Designing a minibinder against Pandoravirus dihydroneopterin aldolase

The target was dihydroneopterin aldolase from Pandoravirus, possibly one domain of it: MTGQLTVGFQDLVVDCIIGINPSERTTPQPLLIDVRVTMRPAARRATPAPLSGASRHHGQQEEEKSIEKEDDTKSGIIANYSDLAACCRTLALDGQCGLLETLARRMGDKILGDYAPDAVTVYVRLRKPRALRDAVATVEYTATA

The starting design was a 75-residue minibinder: MKLSRSDRSKFMAIVDAARKLDRGEELSEADKRSVYAARERARELLKDNPTVTLEVPYEDDGRGVEQTLRYERLQ

Backbone model:
Amino acid sequence: MTGQLTVGFQDLVVDCIIGINPSERTTPQPLLIDVRVTMRPAARRATPAPLSGASRHHGQQEEEKSIEKEDDTKSGIIANYSDLAACCRTLALDGQCGLLETLARRMGDKILGDYAPDAVTVYVRLRKPRALRDAVATVEYTATA
Amino acid sequence: MKLSRSDRSKFMAIVDAARKLDRGEELSEADKRSVYAARERARELLKDNPTVTLEVPYEDDGRGVEQTLRYERLQ
Repeated sequence: MTGQLTVGFQDLVVDCIIGINPSERTTPQPLLIDVRVTMRPAARRATPAPLSGASRHHGQQEEEKSIEKEDDTKSGIIANYSDLAACCRTLALDGQCGLLETLARRMGDKILGDYAPDAVTVYVRLRKPRALRDAVATVEYTATA
Repeated sequence: MKLSRSDRSKFMAIVDAARKLDRGEELSEADKRSVYAARERARELLKDNPTVTLEVPYEDDGRGVEQTLRYERLQ
């Protein structure tokens, strides 16, 4: 698999409803989100102009939703970090999940589905910094298409 | 760290609850009690261990899926 691309982000913070305790159902708390998606390369076909993420860098915070790829006609061929972050933010905000485990699975499965068949692997890590009085709860979800 | 079978069973309650929520079901009061008990057990284990980890069994459908539930002691 020569030329696989991994696209993602680390430390996206979303203040969202997450948790089953009554106070958690009404008070947003920070959730830290890390995502990595490995894409199948198109390199096996005639090598196209250098496109794929090479001209776009990753790693920016998800605050600005700039131009990058408004063009969605391409059916999820190339994931980019802005779209991934927007997807995760929406899922976290709309989900109001009780458990990190549910949300992580939803994020990973949504990403694999949205970028199928080119997405090969997804990794999602969610951290809830104050889930226990003296510990951080972490869930990691990895799936391979 | 290795979890005893009893502890694994407790932590699987969290996974089972998450699967219920994923299917759109609500958690019963018994489900919630099981989740709370598992979290309290994790807190107890963290007194002697820097982390507590459960690896979730692979699910059907042919995809390689892994999910890990982990608690880490604050440093």

The site centered on a target strand running from Ala135 to Thr144, which paired through backbone hydrogen bonds with the binder's second strand. The binder's first helix lay against the target's Leu99, Glu101 and Thr102, and its second helix against the target's loop residues Ile20 and Asn21. All structures and binding changes described here were computed, and none was measured in a laboratory. Each candidate was made from the best design so far, called the template, and compared with it. Replacements always refer to binder residues.

The first candidate carried Gln67Met, in the pairing strand. Gln67 had rested against the target's Glu101, Val139 and Tyr141 and hydrogen-bonded to the Glu101 backbone. It ranked better and became the template. Methionine kept those neighbors without the hydrogen bond, and binder Leu69 gained contact with Glu101. A flexible, nonpolar chain probably suited this partly hydrophobic patch better than an amide.

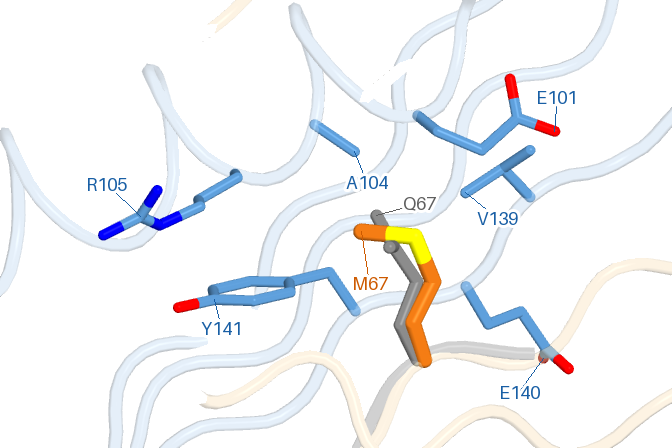
Gln67Met near target Glu101, Val139 and Tyr141, with the old side chain gray, the new one orange and target residues blue. The close-ups each come from a single predicted structure, whose polar contacts are dashed; the text counts only contacts that most of the models share.

Next came Arg70Met with Tyr71Pro. Arg70 had a backbone hydrogen bond to target Thr138 and a salt bridge to Glu140, while Tyr71 lay against Leu132 and Ala137. Computed binding went down sharply, and the binder could no longer be placed reliably. Proline lacks an amide hydrogen and distorts strands, making it the likelier cause, though it was not tested alone.

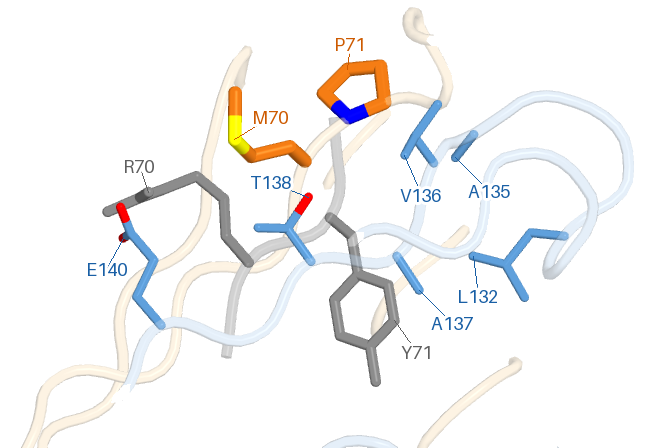
Arg70Met and Tyr71Pro, laid onto the earlier pose, near target Leu132, Ala137, Thr138 and Glu140.

Arg70Ala then changed only the arginine that bridged to target Glu140. The candidate ranked about the same and was not kept. Alanine retained the backbone bond to Thr138, so the salt bridge appeared dispensable in this template.

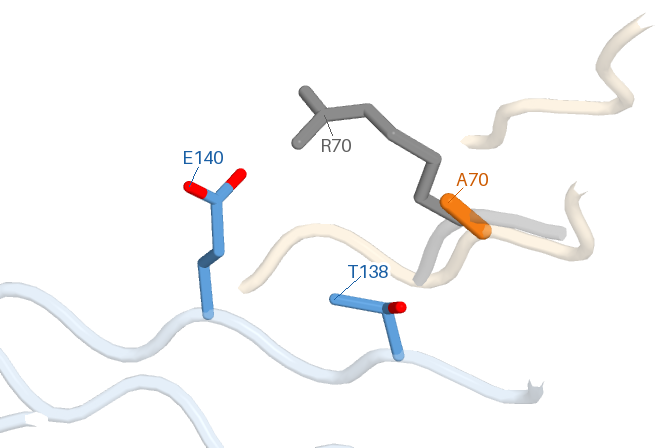
Arg70Ala beside target Thr138 and Glu140.

In the first helix, Ile14Leu replaced a residue touching target Glu101. Computed binding hardly moved, and the template stayed. Leucine only grazed Leu99. Binder Tyr58 gained a hydrogen bond to target Arg105, while binder Tyr36 and Leu69 lost packing contacts, so gains and losses may have canceled.

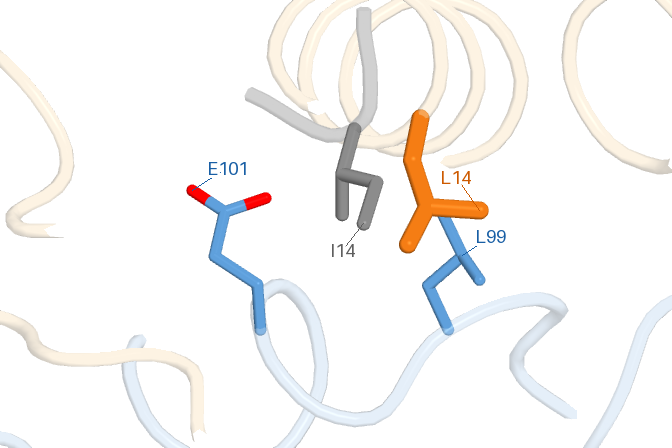
Ile14Leu near target Leu99 and Glu101.

Met67Gln and Arg70Tyr altered the methionine against target Glu101, Val139 and Tyr141 and the arginine paired with Glu140. The combination was computed to be unfavorable. Glutamine recovered its hydrogen bond, and tyrosine lay over Thr138 and Glu140. Undoing the earlier gain at position 67 could explain the loss, leaving the tyrosine's part uncertain.

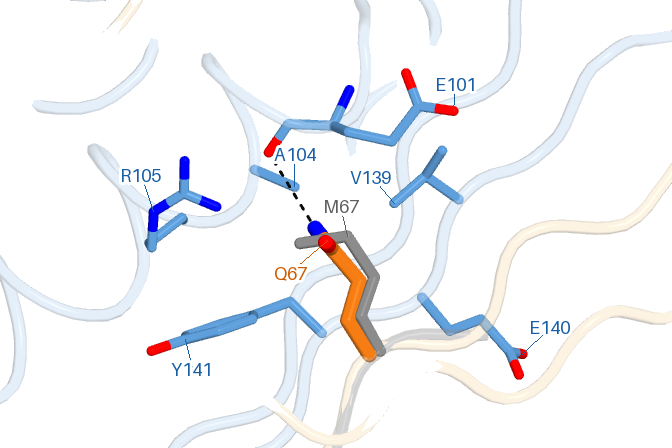
Met67Gln near target Glu101, Val139 and Tyr141.

Another candidate joined Arg43Leu, in the second helix, with Leu69Arg, in the strand. Arg43 had touched target Leu132 and bridged to Asp134, but also sat near the like-charged Arg133; Leu69 had touched Glu101. This candidate ranked far better and became the template. Leu43 kept the Leu132 contact, Arg69 formed a salt bridge with Glu101 and reached Val139, and binder Asp60 paired with target Arg105. Relieved repulsion and new charge pairs were both plausible reasons, and neither replacement could be credited alone.

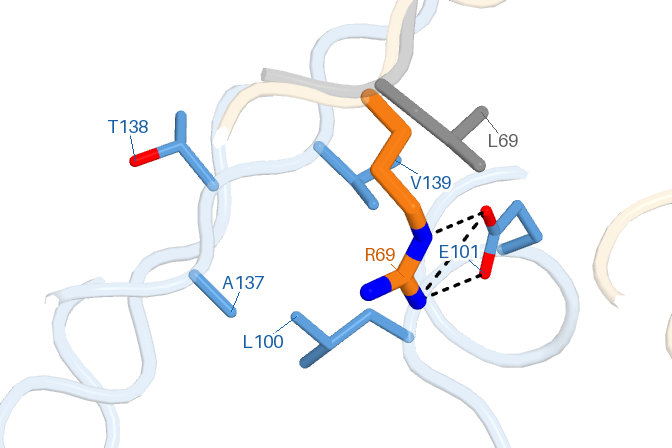
Leu69Arg near target Glu101 and Val139.

Arg39His, Glu40Asp and Arg69Ile followed. Arg39 had rested on target Leu132, Glu40 had brushed Arg133, and Arg69 had bridged to Glu101. Predicted binding was essentially unchanged, and the replacements were dropped. His39 still met Leu132, Asp40 had no lasting contact, and Ile69 leaned on Glu101. The salt bridge at position 69 thus seemed nonessential, unless other changes compensated.

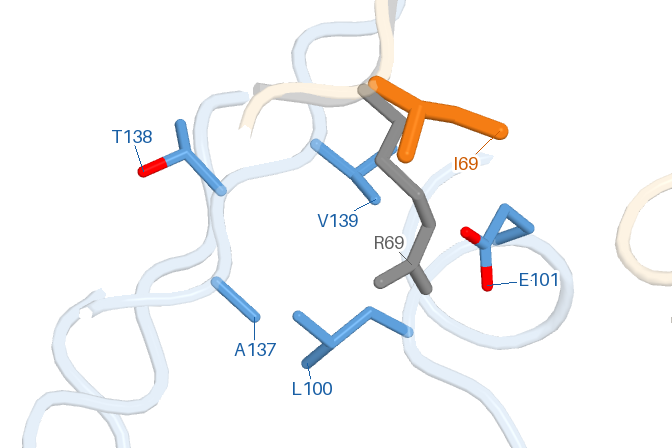
Arg69Ile near target Glu101 and Val139.

Val15Ile, Leu43Arg and Glu66Thr were tried together. Val15, in the first helix, had no consistent target contact, Leu43 touched Leu132, and Glu66 made a backbone bond to Thr142. The set was predicted to improve binding and gave the new template. Ile15 reached Glu101 and the other two positions kept their contacts, although binder Asp60 lost Arg105. Isoleucine's extra carbon or threonine's preference for strands may have helped. Arginine's return also showed that a good rank did not require Leu43.

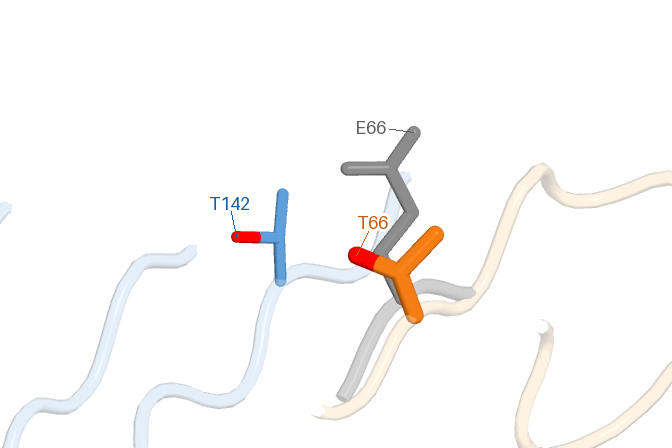
Glu66Thr beside target Thr142.

Arg63Leu changed a loop residue lying against the target's last residues, Thr144 and Ala145. It ranked worse. Leucine touched only Ala145, binder Asp60 came near the like-charged target Asp109, and binder Tyr36 lost a hydrogen bond to the Ile20 backbone. A long, positive side chain may have better suited a loop near Asp109.

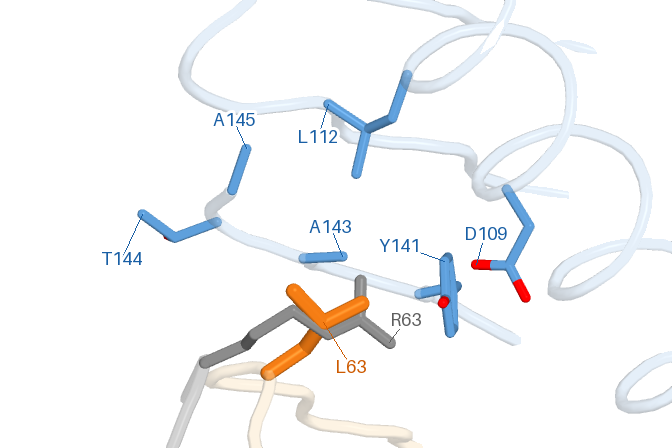
Arg63Leu near target Asp109, Thr144 and Ala145.

Arg43Ser and Arg70Tyr replaced the arginines that met target Leu132 and the Thr138–Glu140 surface, respectively. Computed binding fell steeply. Serine scarcely reached Leu132, and tyrosine covered Thr138 and Glu140 without a salt bridge. Lost packing at position 43 or an ill-suited ring at position 70 could each have contributed.

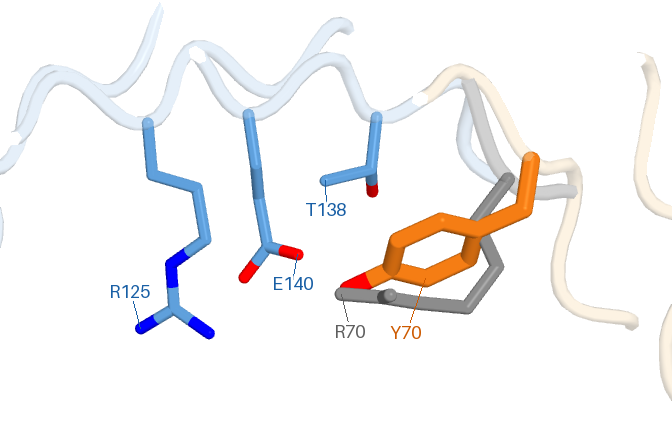
Arg70Tyr near target Arg125, Thr138 and Glu140.

The next candidate combined Leu3Ile, Thr66Ser and Met67Leu. Leu3 had no regular contact with the target, Thr66 paired with Thr142, and Met67 touched Glu101, Val139 and Tyr141. It was computed to be strongly unfavorable. Ile3 remained uninvolved and Ser66 kept the backbone bond, but Leu67 no longer reached Val139. Leucine's shorter, branched shape and serine's weaker strand preference were both possible causes.

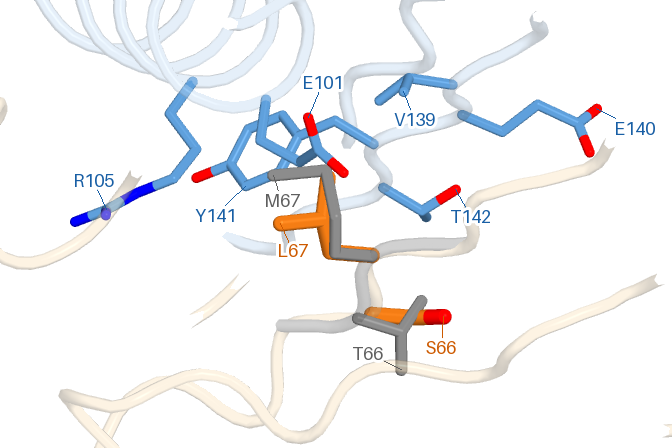
Met67Leu and Thr66Ser near target Glu101, Val139, Tyr141 and Thr142.

Ile15Leu and Arg70Glu changed a contact with target Glu101 and the salt bridge to Glu140. The candidate ranked far worse. Leu15 still touched Glu101, whereas Glu70 kept only the backbone bond to Thr138. Since alanine had been tolerated there, placing a negative charge near Glu140 may have cost more than losing the bridge, although Leu15 could have shared the blame.

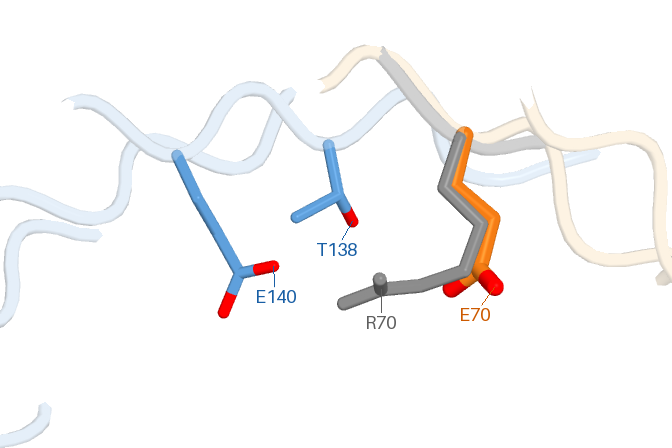
Arg70Glu beside target Thr138 and Glu140.

Val35Tyr enlarged a second-helix residue resting on target Ile20. It was predicted to impair binding. Tyrosine touched both Ile20 and Leu99, and binder Tyr36 traded its hydrogen bond to the Ile20 backbone for one to Asn21. The ring may have been too bulky despite its added contact.

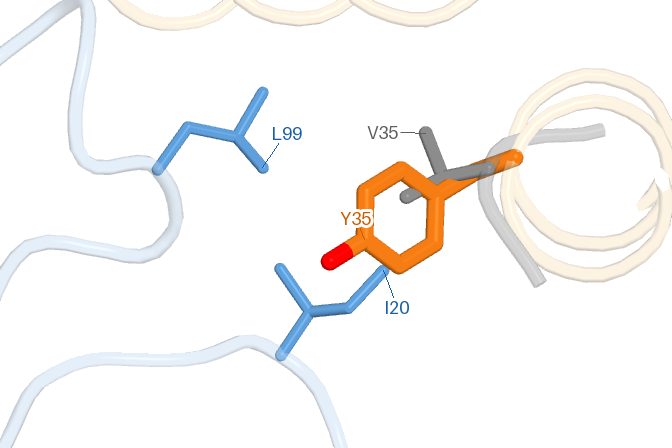
Val35Tyr near target Ile20 and Leu99.

Lys32Gln and Met67Phe came next. Lys32, in the second helix, had lain against target Ile20, and Met67 against Glu101, Val139 and Tyr141. Computed binding went down by a large margin. Gln32 lost steady contact, Phe67 met Arg105 in place of Val139, and binder Asp22 lost its salt bridge to Arg105. A rigid ring may have fitted poorly where methionine could bend, but the two effects were not separated.

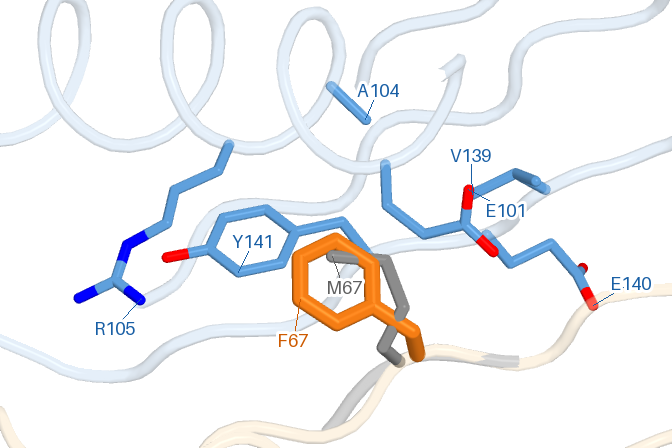
Met67Phe near target Glu101, Arg105, Val139 and Tyr141.

Val65Phe altered the loop residue touching target Tyr141 and Ala143. The replacement was computed to be unfavorable. Phenylalanine kept both contacts and added Arg105, and binder Asp22 and Asp60 gained polar contacts, while Tyr36 lost its bond to the Ile20 backbone. The contacts offered no clear explanation.

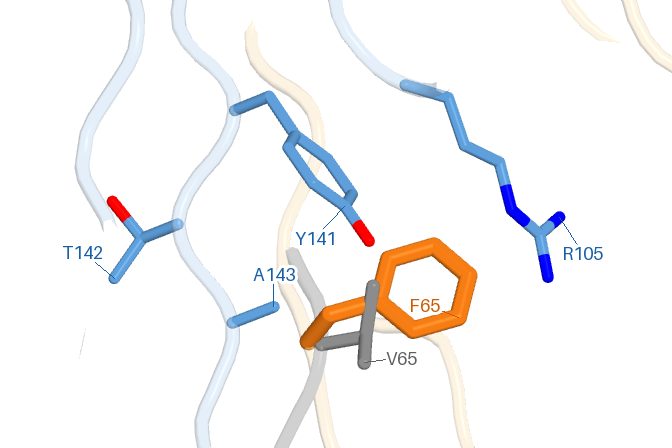
Val65Phe near target Arg105, Tyr141 and Ala143.

Lys32Ile replaced only the lysine lying against target Ile20. It ranked better and became the template. Isoleucine made just slight contact with Ile20, binder Asp22 settled against Arg105, and binder Tyr36 lost its bond to the Ile20 backbone. Removing a charge beside a hydrophobic residue may have helped, but the contacts did not account for the gain.

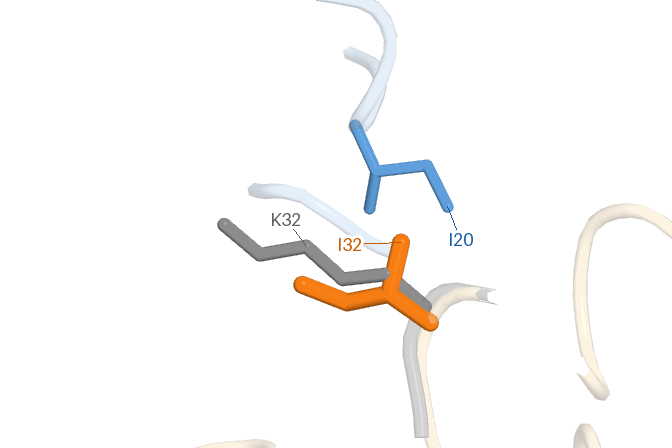
Lys32Ile beside target Ile20.

Thr66Trp and Arg70Phe changed strand residues bonded to the backbones of target Thr142 and Thr138, the arginine also bridging to Glu140. The pair was predicted to impair binding severely. Both backbone bonds survived, and Phe70 lay over Thr138 and Glu140 without the bridge. Large rings perhaps suited this polar face of the strand poorly, though neither was tested alone.

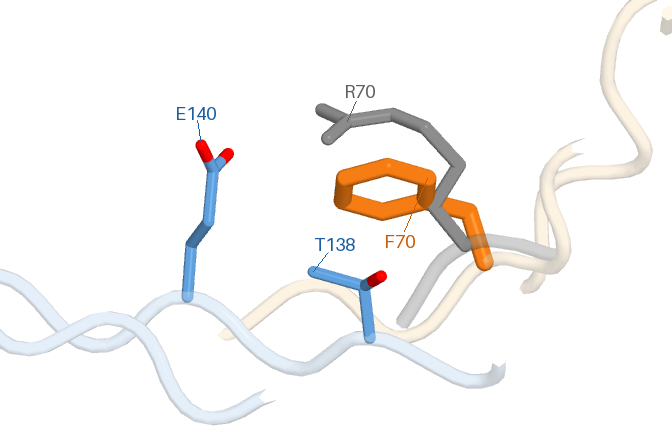
Arg70Phe beside target Thr138 and Glu140.

Ala18Pro, Leu21Ser and Tyr36Val involved both helices. Ala18 had touched target Glu101 and Leu21 had touched Leu99, while Tyr36 lay on Ile20 and hydrogen-bonded to Asn21. The candidate ranked much worse. Pro18 met Leu99 and Glu101, Ser21 touched Thr102 instead of Leu99, and Val36 only skimmed Ile20 and Asn21. Proline probably strained the first helix, and the smaller side chains gave up hydrophobic cover.

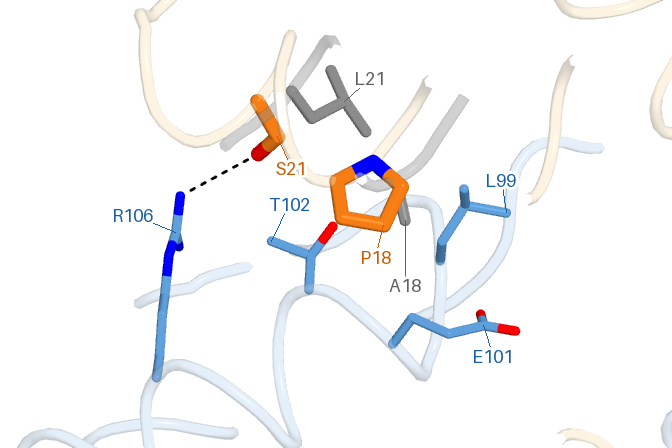
Ala18Pro and Leu21Ser near target Leu99, Glu101 and Thr102.

Val35Ala shrank the valine against target Ile20. Computed binding dropped sharply. Alanine still touched Ile20, but binder Arg39 lost its hydrogen bond to the Ala131 backbone, and binder Arg63 sat near both Arg105 and Asp109. Since tyrosine had also ranked worse, valine's intermediate size probably helped to seat the helix.

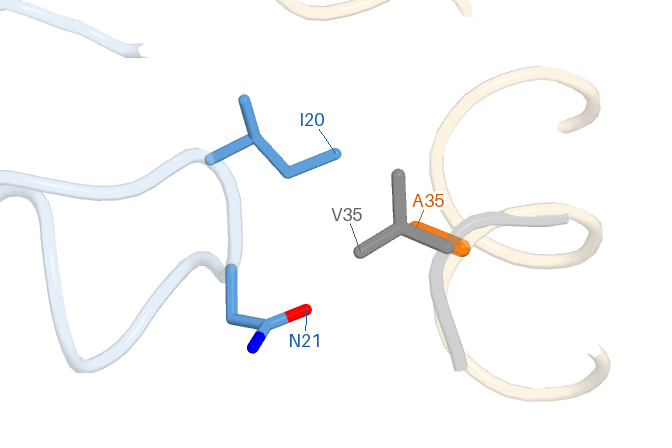
Val35Ala near target Ile20 and Asn21, with the old binder laid onto the new pose.

The best design overall was the Lys32Ile candidate, which carried Val15Ile, Lys32Ile, Glu66Thr, Gln67Met and Leu69Arg. It ranked far better than the start, and its interface was predicted with confidence.

Its sequence was: MKLSRSDRSKFMAIIDAARKLDRGEELSEADIRSVYAARERARELLKDNPTVTLEVPYEDDGRGVTMTRRYERLQ

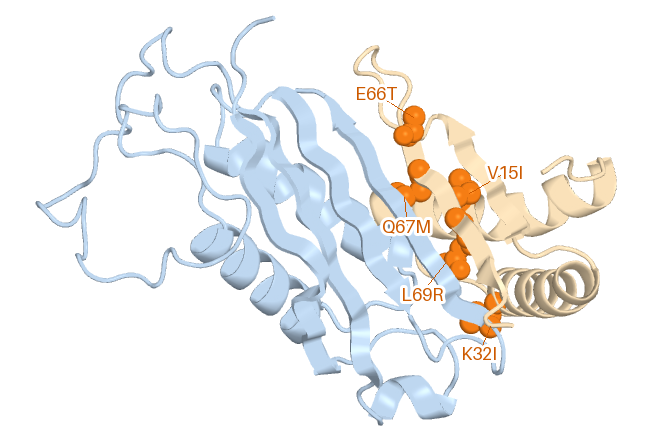
The final complex, with the target pale blue, the binder pale orange and the side chains that differ from the start shown as orange spheres.

The predictions favored a binder whose strand paired with the target from Asp134 to Thr142, through the backbones of binder residues 66, 68, 70, 72 and 74. Along that strand they favored flexible, nonpolar Met67 against target Val139 and Tyr141, with compact Val65 nearby. The best design also had Arg69 toward target Glu101 and Tyr71 over Leu132, although their individual worth was not established. Position 70 accepted arginine or alanine, and the loop preferred arginine to leucine at position 63.

In the helices, the predictions favored medium-sized Val35 against target Ile20 and isoleucine over lysine at position 32. Binder Leu21 on Leu99, Asp22 on Arg105, and Tyr36 on Ile20 and Asn21 completed the main contacts. The predictions argued against extra bulk at positions 35 and 65 and against shrinking Val35. Less certainly, because these came in combinations, they argued against proline in the strand or first helix, leucine or phenylalanine at position 67, and acidic or aromatic side chains facing target Glu140.